# Fitting a helical minibinder to Pab N-terminal acetyltransferase

This site mixes exposed hydrocarbon with charged side chains and open backbone groups. A binder has to cover the nonpolar surface while finding partners for the polar groups it takes away from water. The target is Pab N-terminal acetyltransferase from Halorhabdus, possibly one domain of it. Every structure and outcome here comes from computed models of the complex, not from measurement.

Target sequence: MARPAVEIRDVRAADEPALRAIQRDVIDEPSPQLLGAATEGLAITRVAVDDQPVGYGFALVGDDTAYVPELAVASAHRRRGIGTALLDSIAERAGEAGATTLRLTVHADDERAKAFYRSCGFEEIARHQQYFATGSGVGIDLAKPL

Starting 68-residue binder: SELKKYRNLLIELFEFKEKRKIFLENPEALEEFKKKIEEKIKELKEKGSSEKLIEALEDIYKRNIKGL

Computed backbone of the complex, before any changes:
């Protein structure tokens, strides 16, 4: 078995300071409060670890929908497949929890994010004017069947 | 469960941004939604629910809807 460069595991409460540092660095509209709640069991929260946390993501699992408010990979660790590994792990856990759809929203102007999520099986289902405060303001609503 | 109802409410708050135009064109529906959220926050506080859950709901409500 090949030794993985990055471990994906469940969040631990002690992770929160490290995750907030990543959040401050890479999330456009961060919510420290929501992240704190996620570390205490509100959400399916997965952490990518390379000696220390280098990425995270979490999903709020409702009835049929799981929504991903934040997915973050530390800038120094980009292009290592970490975002994909986090999303795949979250999608699997959300499906096991009963969700049939995984959803999130990205800036219409963010071509890198759009290409990334498309490569992960997400498809655009709607566009929303004035969703974001910056750029064109247009949000792209993306969905992936589970 | 009660936690799933809480998560559904948070999902609705994120989805509110998707429906912003409809709510801005229907002030009565907007006020009903605001009251729904504020009542839930009050319930959580009265029951002594986790401070982190209350803070998360308040933060997302404030960002997405309260000032409308």
């Amino acid at each position: 078995m090949a030794r993985p460069a990055v471990e994906i595991r469940d969040v631990r409460a002690a992770d929160e300071p490290a995750l907030r540092a990543i959040q401050r660095d890479v999330i456009d509209e961060p919510s420290p409060q929501l992240l704190g709640a996620a570390t205490e069991g509100l959400a399916i929260t997965r952490v990518a670890v390379d000696d220390q946390p280098v990425g995270y993501g979490f999903a709020l699992v409702g009835d049929d929908t799981a929504y991903v408010p934040e997915l973050a990979v530390a800038s120094a660790h980009r292009r290592r497949g970490i975002g994909t590994a986090l999303l795949d792990s979250i999608a699997e856990r959300a499906g096991e929890a009963g969700a049939t759809t995984l959803r999130l929203t990205v800036h219409a102007d963010d071509e890198r994010a759009k290409a990334f999520y498309r490569s992960c099986g997400f498809e655009e289902i709607a566009r929303h004017q004035q969703y974001f405060a910056t750029g064109s303001g247009v949000g792209i609503d993306l969905a992936k069947p589970l | 469960s009660e936690l799933k109802k809480y998560r559904n409410l948070l999902i609705e708050l994120f989805e509110f941004k998707e429906k912003r135009k409809i709510f801005l064109e229907n002030p009565e529906a907007l006020e009903e939604f605001k009251k729904k959220i504020e009542e839930k926050i009050k319930e959580l506080k009265e029951k002594g629910s986790s401070e982190k859950l209350i803070e998360a709901l308040e933060d997302i409500y404030k960002r997405n809807i309260k000032g409308l």

The binder's first helix lies across target L34, L42, L60 and Y67, reaching target R103 and Y131. Its third helix runs along the target stretch from P30 to E40. All substitutions are in the binder, and each step modifies the running best, initially the starting design.

## Step 1: L3Y/L53E

Predicted affinity for L3Y/L53E declines from the running best. Binder Y3 rests against target L42, which L3 only grazes, but E53 largely gives up the contact that L53 makes with the same leucine. A carboxylate may be a poor neighbor for this nonpolar side chain, though either substitution could be responsible.

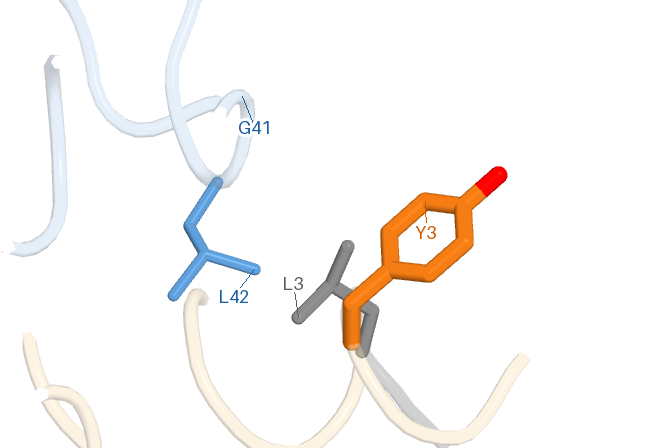
L3Y beside target G41 and L42, with the old side chain gray, the new one orange and target residues blue. In every panel, a dashed line is a polar contact in that particular model; the text follows the consensus of the predictions, so the two can differ.

## Step 2: R7F/D59L

Once R7F/D59L is introduced, the predicted interaction weakens sharply. The variant has no reliable modelled placement, so its contacts are unknown. Originally, binder R7 hydrogen-bonds to the target's V61 backbone and binder D59 to target S31. Neither replacement side chain can form such bonds, a plausible cost.

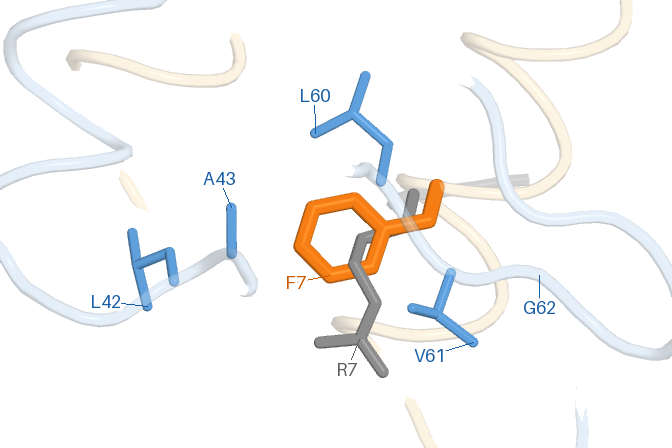
R7F with target L42, L60, V61 and G62.

## Step 3: R20L/E55R

The modelled grip of R20L/E55R loosens greatly. Again, no trustworthy arrangement of the complex emerges. Binder R20 only brushes target Q130, and binder E55 leans on target Q33. Removing one charge and reversing another could matter, but these modest contacts do not explain so large a loss.

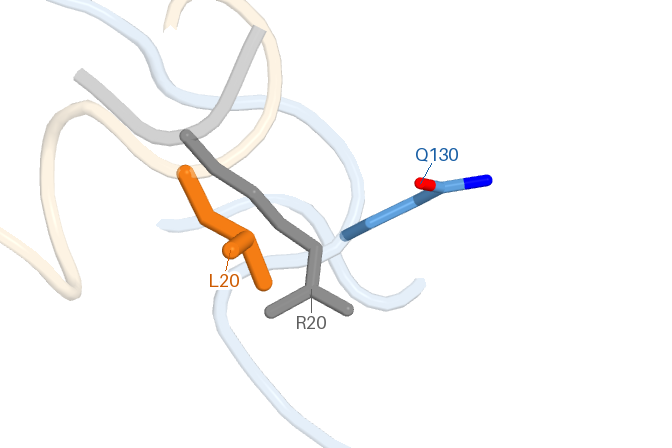
R20L near target Q130.

## Step 4: Y6F/E55T

The Y6F/E55T variant's predicted engagement remains about steady. Binder F6 has less contact with target L42 than Y6 does, while T55 keeps the contact with target Q33. Neither the tyrosine hydroxyl nor the glutamate charge appears essential here, and the starting design stays.

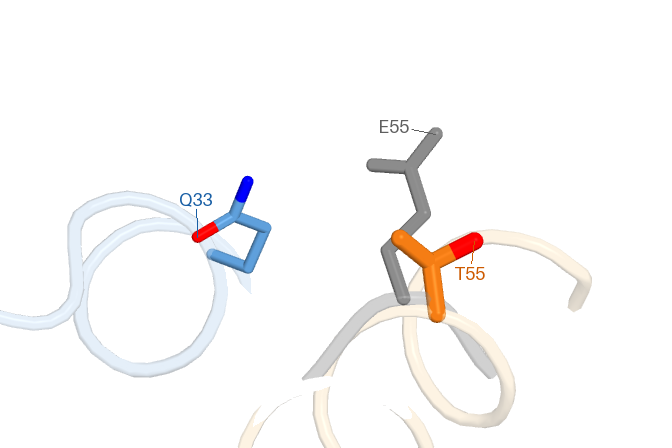
E55T beside target Q33.

## Step 5: Y6W/L53Q

Predicted affinity for Y6W/L53Q improves on the running best. Where binder Y6 meets only target L42, W6 spreads across L34, A37, L42 and L60. Binder Q53 keeps the leucine's contact with target L42, and binder R7 moves its backbone hydrogen bond from target V61 to L42. The broad indole plausibly covers the nonpolar patch better, although its effect is not isolated. Both substitutions are carried forward.

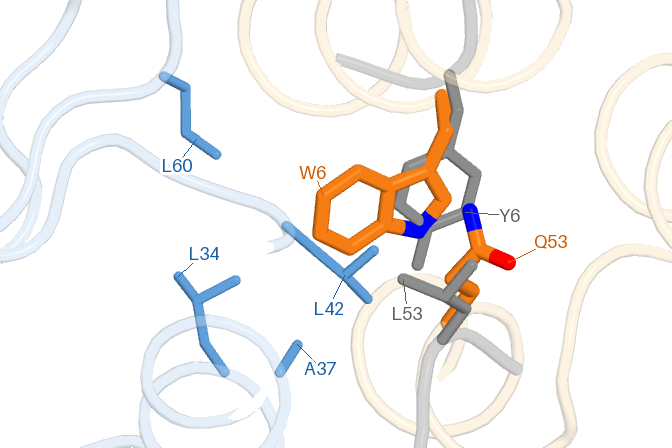
Y6W/L53Q among target L34, A37, L42 and L60.

## Step 6: L10Y/I11M

With L10Y/I11M, the computed interaction weakens substantially. Binder Y10 adds target L34 to the leucine's L60 contact, while M11 leaves L60 for T65 and Y67. Binder K4 and N8 both lose touch with target G62, though K4 gains a salt bridge to target D63. The larger or longer side chains may unseat the start of the helix.

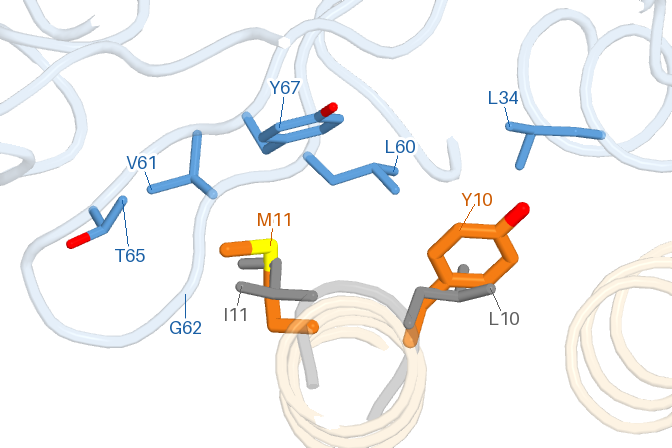
L10Y/I11M with target L34, L60, G62, T65 and Y67.

## Step 7: L3Y/D59F

The predicted grip of L3Y/D59F loosens markedly. Binder Y3 retains contact with target L42 and adds a hydrogen bond to its backbone. F59 lies over target S31, P32 and Q33 but loses the aspartate's bond to S31, while binder W6 withdraws from target L34 and L60. The added rings may cost more in fit and polar pairing than they return.

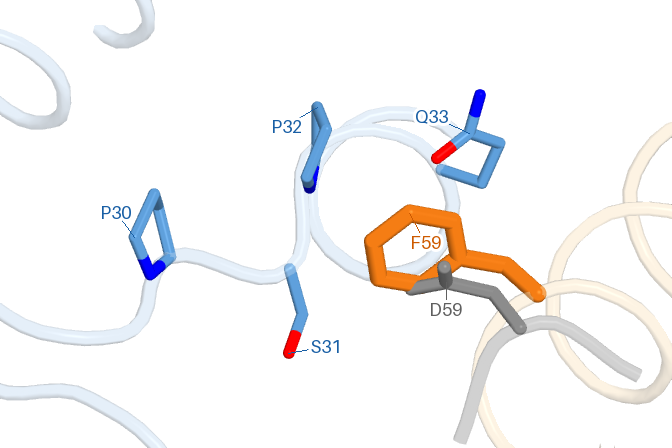
D59F beside target P30, S31, P32 and Q33.

## Step 8: E18Q/L24I

The E18Q/L24I variant's modelled engagement holds roughly level. Binder E18 forms a salt bridge with target R103 but sits near the like-charged target D141. Q18 gives up the bridge and hydrogen-bonds to D141, so lost attraction and relieved repulsion may cancel. Binder position 24 only skims target Q130 with either side chain. Neither substitution is kept.

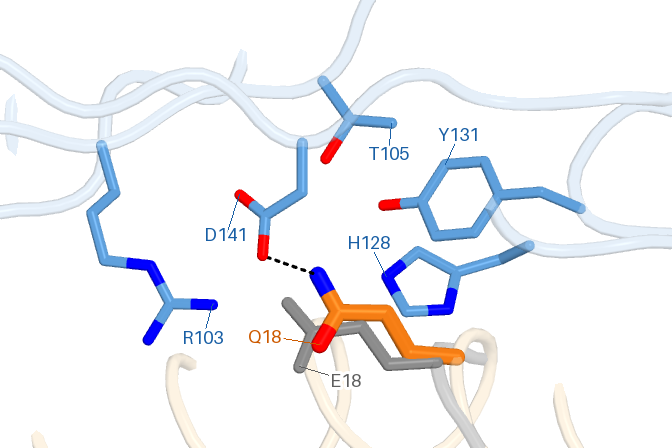
E18Q among target R103, H128, Y131 and D141.

## Step 9: R7N/K17R

Predicted affinity for R7N/K17R rises above the running best. Binder N7 keeps the arginine's hydrogen bond to the target's L42 backbone and adds one to V61. R17 preserves the lysine's salt bridge with target E29 and also bonds to the Y131 backbone.

A compact amide and a guanidinium with several donors seem well matched to these backbone groups, but their contributions cannot be separated. The gain comes even though binder W6 loses target L34 and L60. Both substitutions join the running best.

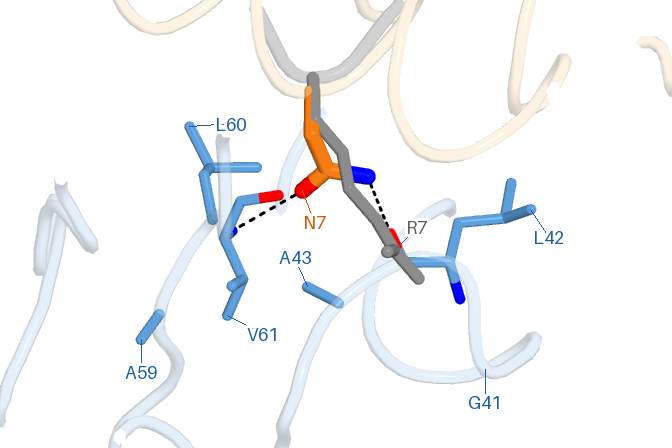
R7N with target L42, A59, L60 and V61.

## Step 10: E18Q/K42E

After E18Q/K42E, the predicted interaction persists essentially unaltered. Binder Q18 replaces the salt bridge to target R103 with hydrogen bonds to R103 and D141. Binder residue 42, on the second helix, has no lasting target contact with either charge. Position 18 again seems to accept a neutral amide, and the running best stands.

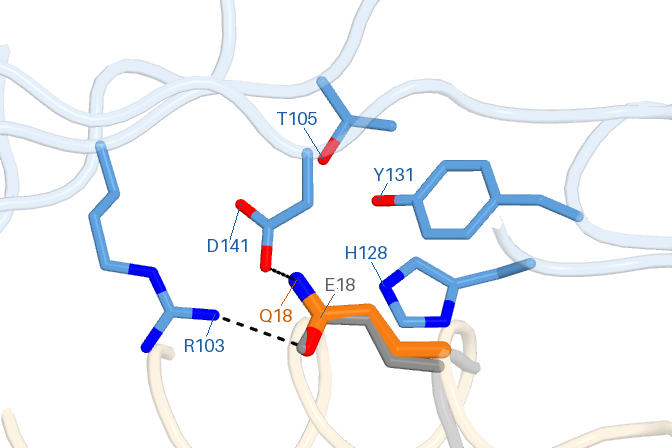
E18Q with target R103, H128, Y131 and D141.

## Step 11: L3E/W6F

The computed grip of L3E/W6F loosens. Binder E3 only grazes target L42, against which L3 rests, and F6 keeps L42 but loses the tryptophan's contact with target A37. Thinner nonpolar cover is a likely cause. The rough parity of phenylalanine and tyrosine in step 4 is compatible with a preference for the larger indole.

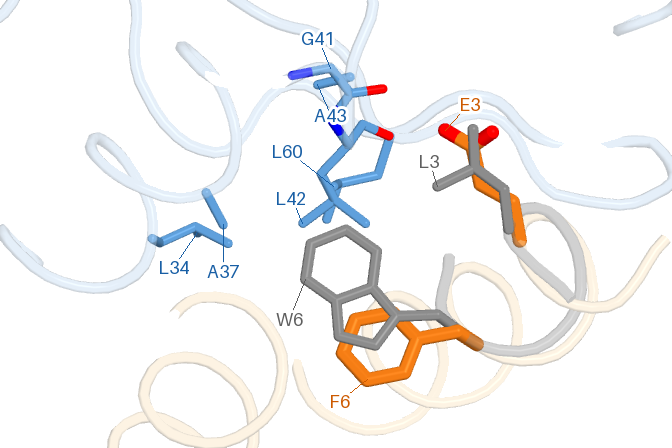
L3E/W6F near target L34, A37, G41 and L42.

## Step 12: E55M/D59N

The E55M/D59N variant's predicted engagement is little changed. Binder M55 contacts target Q33 as the glutamate does. N59 retains the hydrogen bond to target S31 and adds one to Q33, while binder R63 loses its bond to the target's P30 backbone. Hydrogen bonding may matter more than charge at position 59. The pair is not adopted.

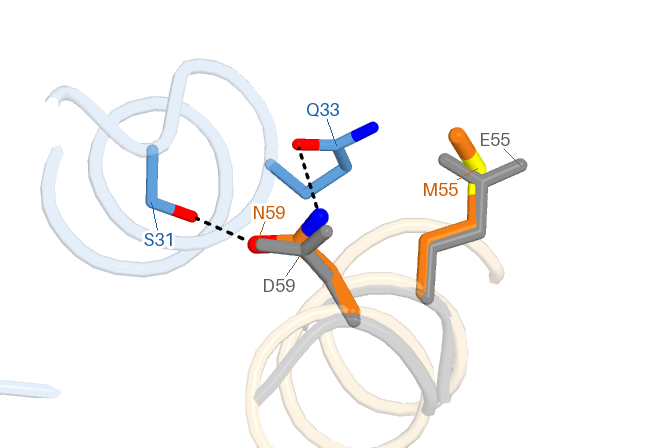
E55M/D59N beside target S31 and Q33.

## Step 13: E18D/K52N

Predicted affinity for E18D/K52N shows no real departure from the running best. Binder D18 still pairs with target R103 and remains near D141. N52 exchanges the lysine's salt bridge to target E16 for a hydrogen bond to E40, which may compensate. Binder D59 also loses its contacts with target S31 and Q33, suggesting that these are not indispensable. Neither substitution is kept.

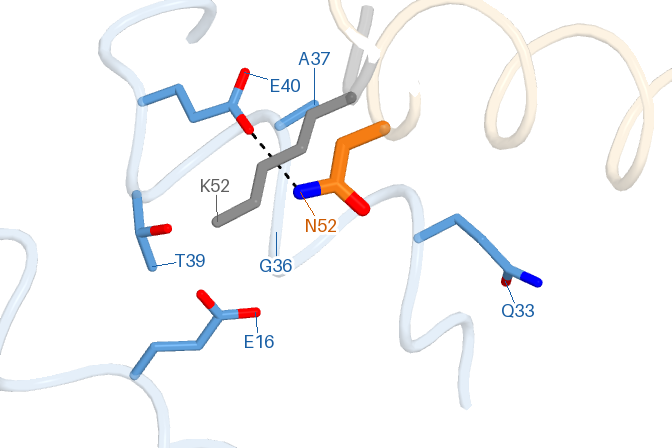
K52N with target E16, G36, A37 and E40.

## Step 14: F14L/K52A

Once F14L/K52A is introduced, the modelled interaction weakens. Binder F14 spans target L34, L60, Y67 and P69, of which L14 retains only Y67. A52 loses the salt bridge to target E16. Since that bridge also disappears in step 13 without a net penalty, the smaller side chain at 14 is the stronger suspect, although alanine also lacks asparagine's compensating hydrogen bond.

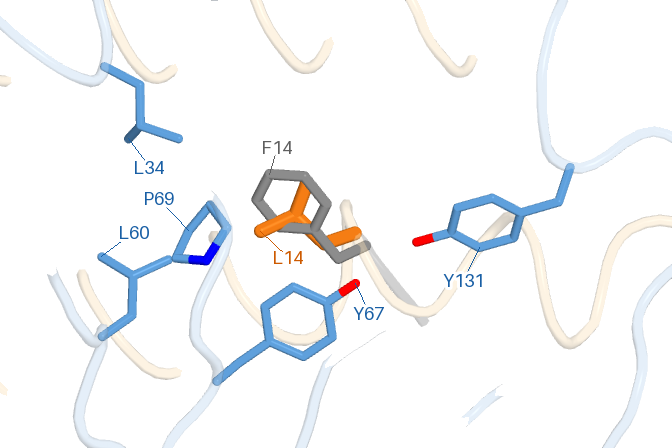
F14L among target L34, L60, Y67 and P69.

## Step 15: N7V/I11L

The predicted grip of N7V/I11L loosens severely. Binder V7 still touches target L60 but cannot reproduce the asparagine's bonds to the L42 and V61 backbone. L11 keeps target L60 and loses Y67. As in step 6, binder K4 and N8 separate from target G62, so lost polar anchoring and altered shape may together displace this end of the helix.

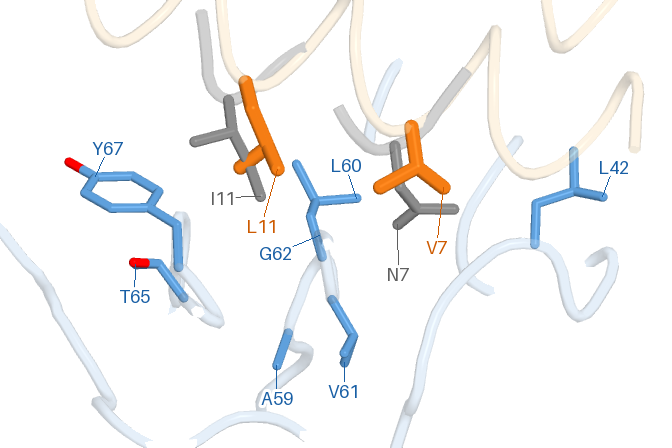
N7V/I11L with target L42, L60, V61, G62 and Y67.

## Step 16: N8H/D59L

The N8H/D59L variant's predicted engagement fades. Binder N8 hydrogen-bonds to both the backbone and side chain of target D63, whereas the bulkier H8 hardly reaches that loop. L59 touches target S31 and Q33 without the aspartate's hydrogen bond. Both substitutions sacrifice polar pairing, and either could account for the decline.

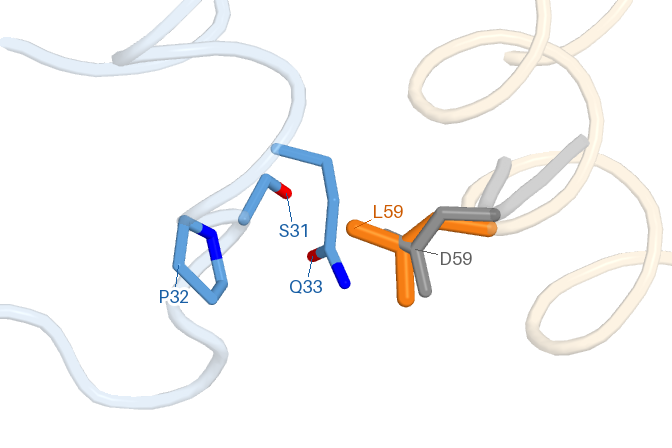
D59L beside target S31, P32 and Q33.

## Step 17: Q53V/D59N

Computed affinity for Q53V/D59N falls below the running best. Binder N59 bonds to target S31 and Q33, as in the neutral step 12, which directs suspicion toward V53. The valine still touches target L42, as glutamine does, but binder W6 loses target A37 and L42. A short, branched side chain at 53 may disturb how the tryptophan sits.

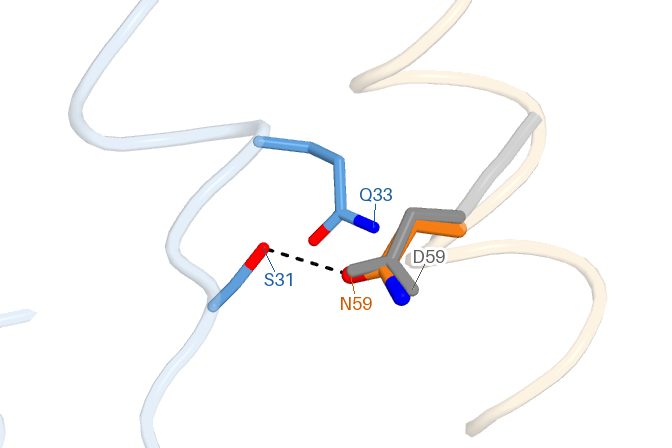
D59N with target S31 and Q33.

## Step 18: N7K/R17K

With N7K/R17K, the predicted interaction weakens. Binder K7 touches target V61 but loses the asparagine's backbone hydrogen bonds and its contact with L60. K17 keeps the arginine's bond to target Y131 but not its salt bridge to E29. Lysine makes that bridge in earlier designs, so the loss may reflect a shifted helix.

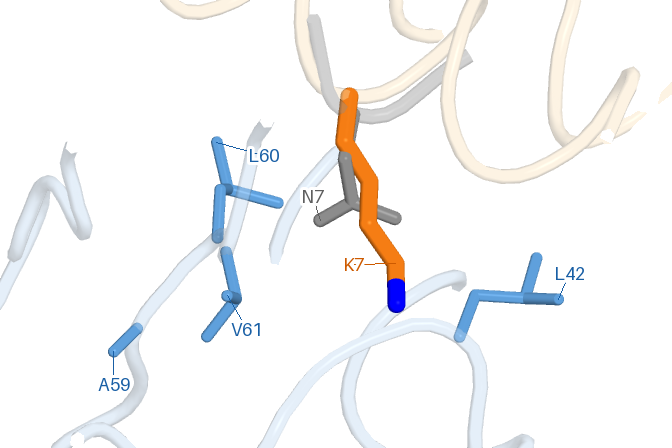
N7K beside target L42, A59, L60 and V61.

## The resulting design

The overall best is the step 9 design, carrying Y6W/R7N/K17R/L53Q. Its modelled interface is confident, and its predicted binding is far better than that of the start.

Final sequence: SELKKWNNLLIELFEFREKRKIFLENPEALEEFKKKIEEKIKELKEKGSSEKQIEALEDIYKRNIKGL

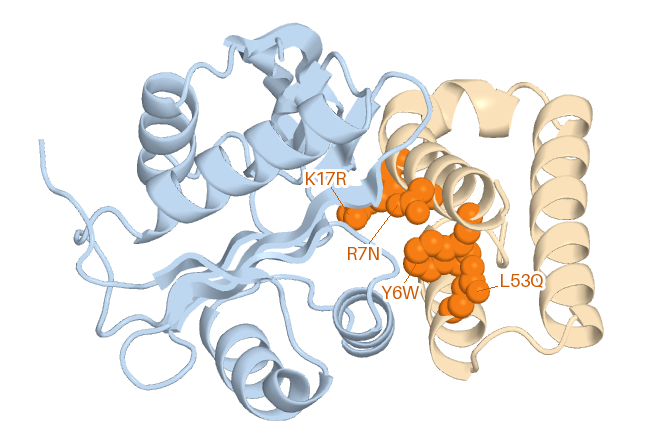
The final complex, with the target pale blue, the binder pale orange and side chains that differ from the start as orange spheres.

## What this target wants from a binder

The predictions favor a first helix that combines nonpolar cover with well-placed hydrogen bonds, though paired substitutions leave individual preferences inferred. Binder L3 and W6 cover target L42, L10 and I11 sit on target L60, and F14 spans target L34, L60, Y67 and P69. Large aromatics suit positions 6 and 14, while 3, 10 and 11 are best left with their original aliphatic side chains.

Small amides are favored at binder 7 and 8, facing the target backbone at L42, V61 and D63. Arginine at 17 links target E29 and Y131, and position 18 accepts an acid or an amide near target R103.

On the third helix, the models favor glutamine at 53, a polar group at 52 near target E16 and E40, and aspartate or asparagine at 59 near target S31. Position 55 tolerates threonine or methionine, but the R20L/E55R pair fares very poorly.

The predictions argue against acids at binder 3 or 53 beside target L42, a smaller side chain at 14, and hydrophobic replacements at 7 or 59. Every variant with such a substitution has weaker computed binding.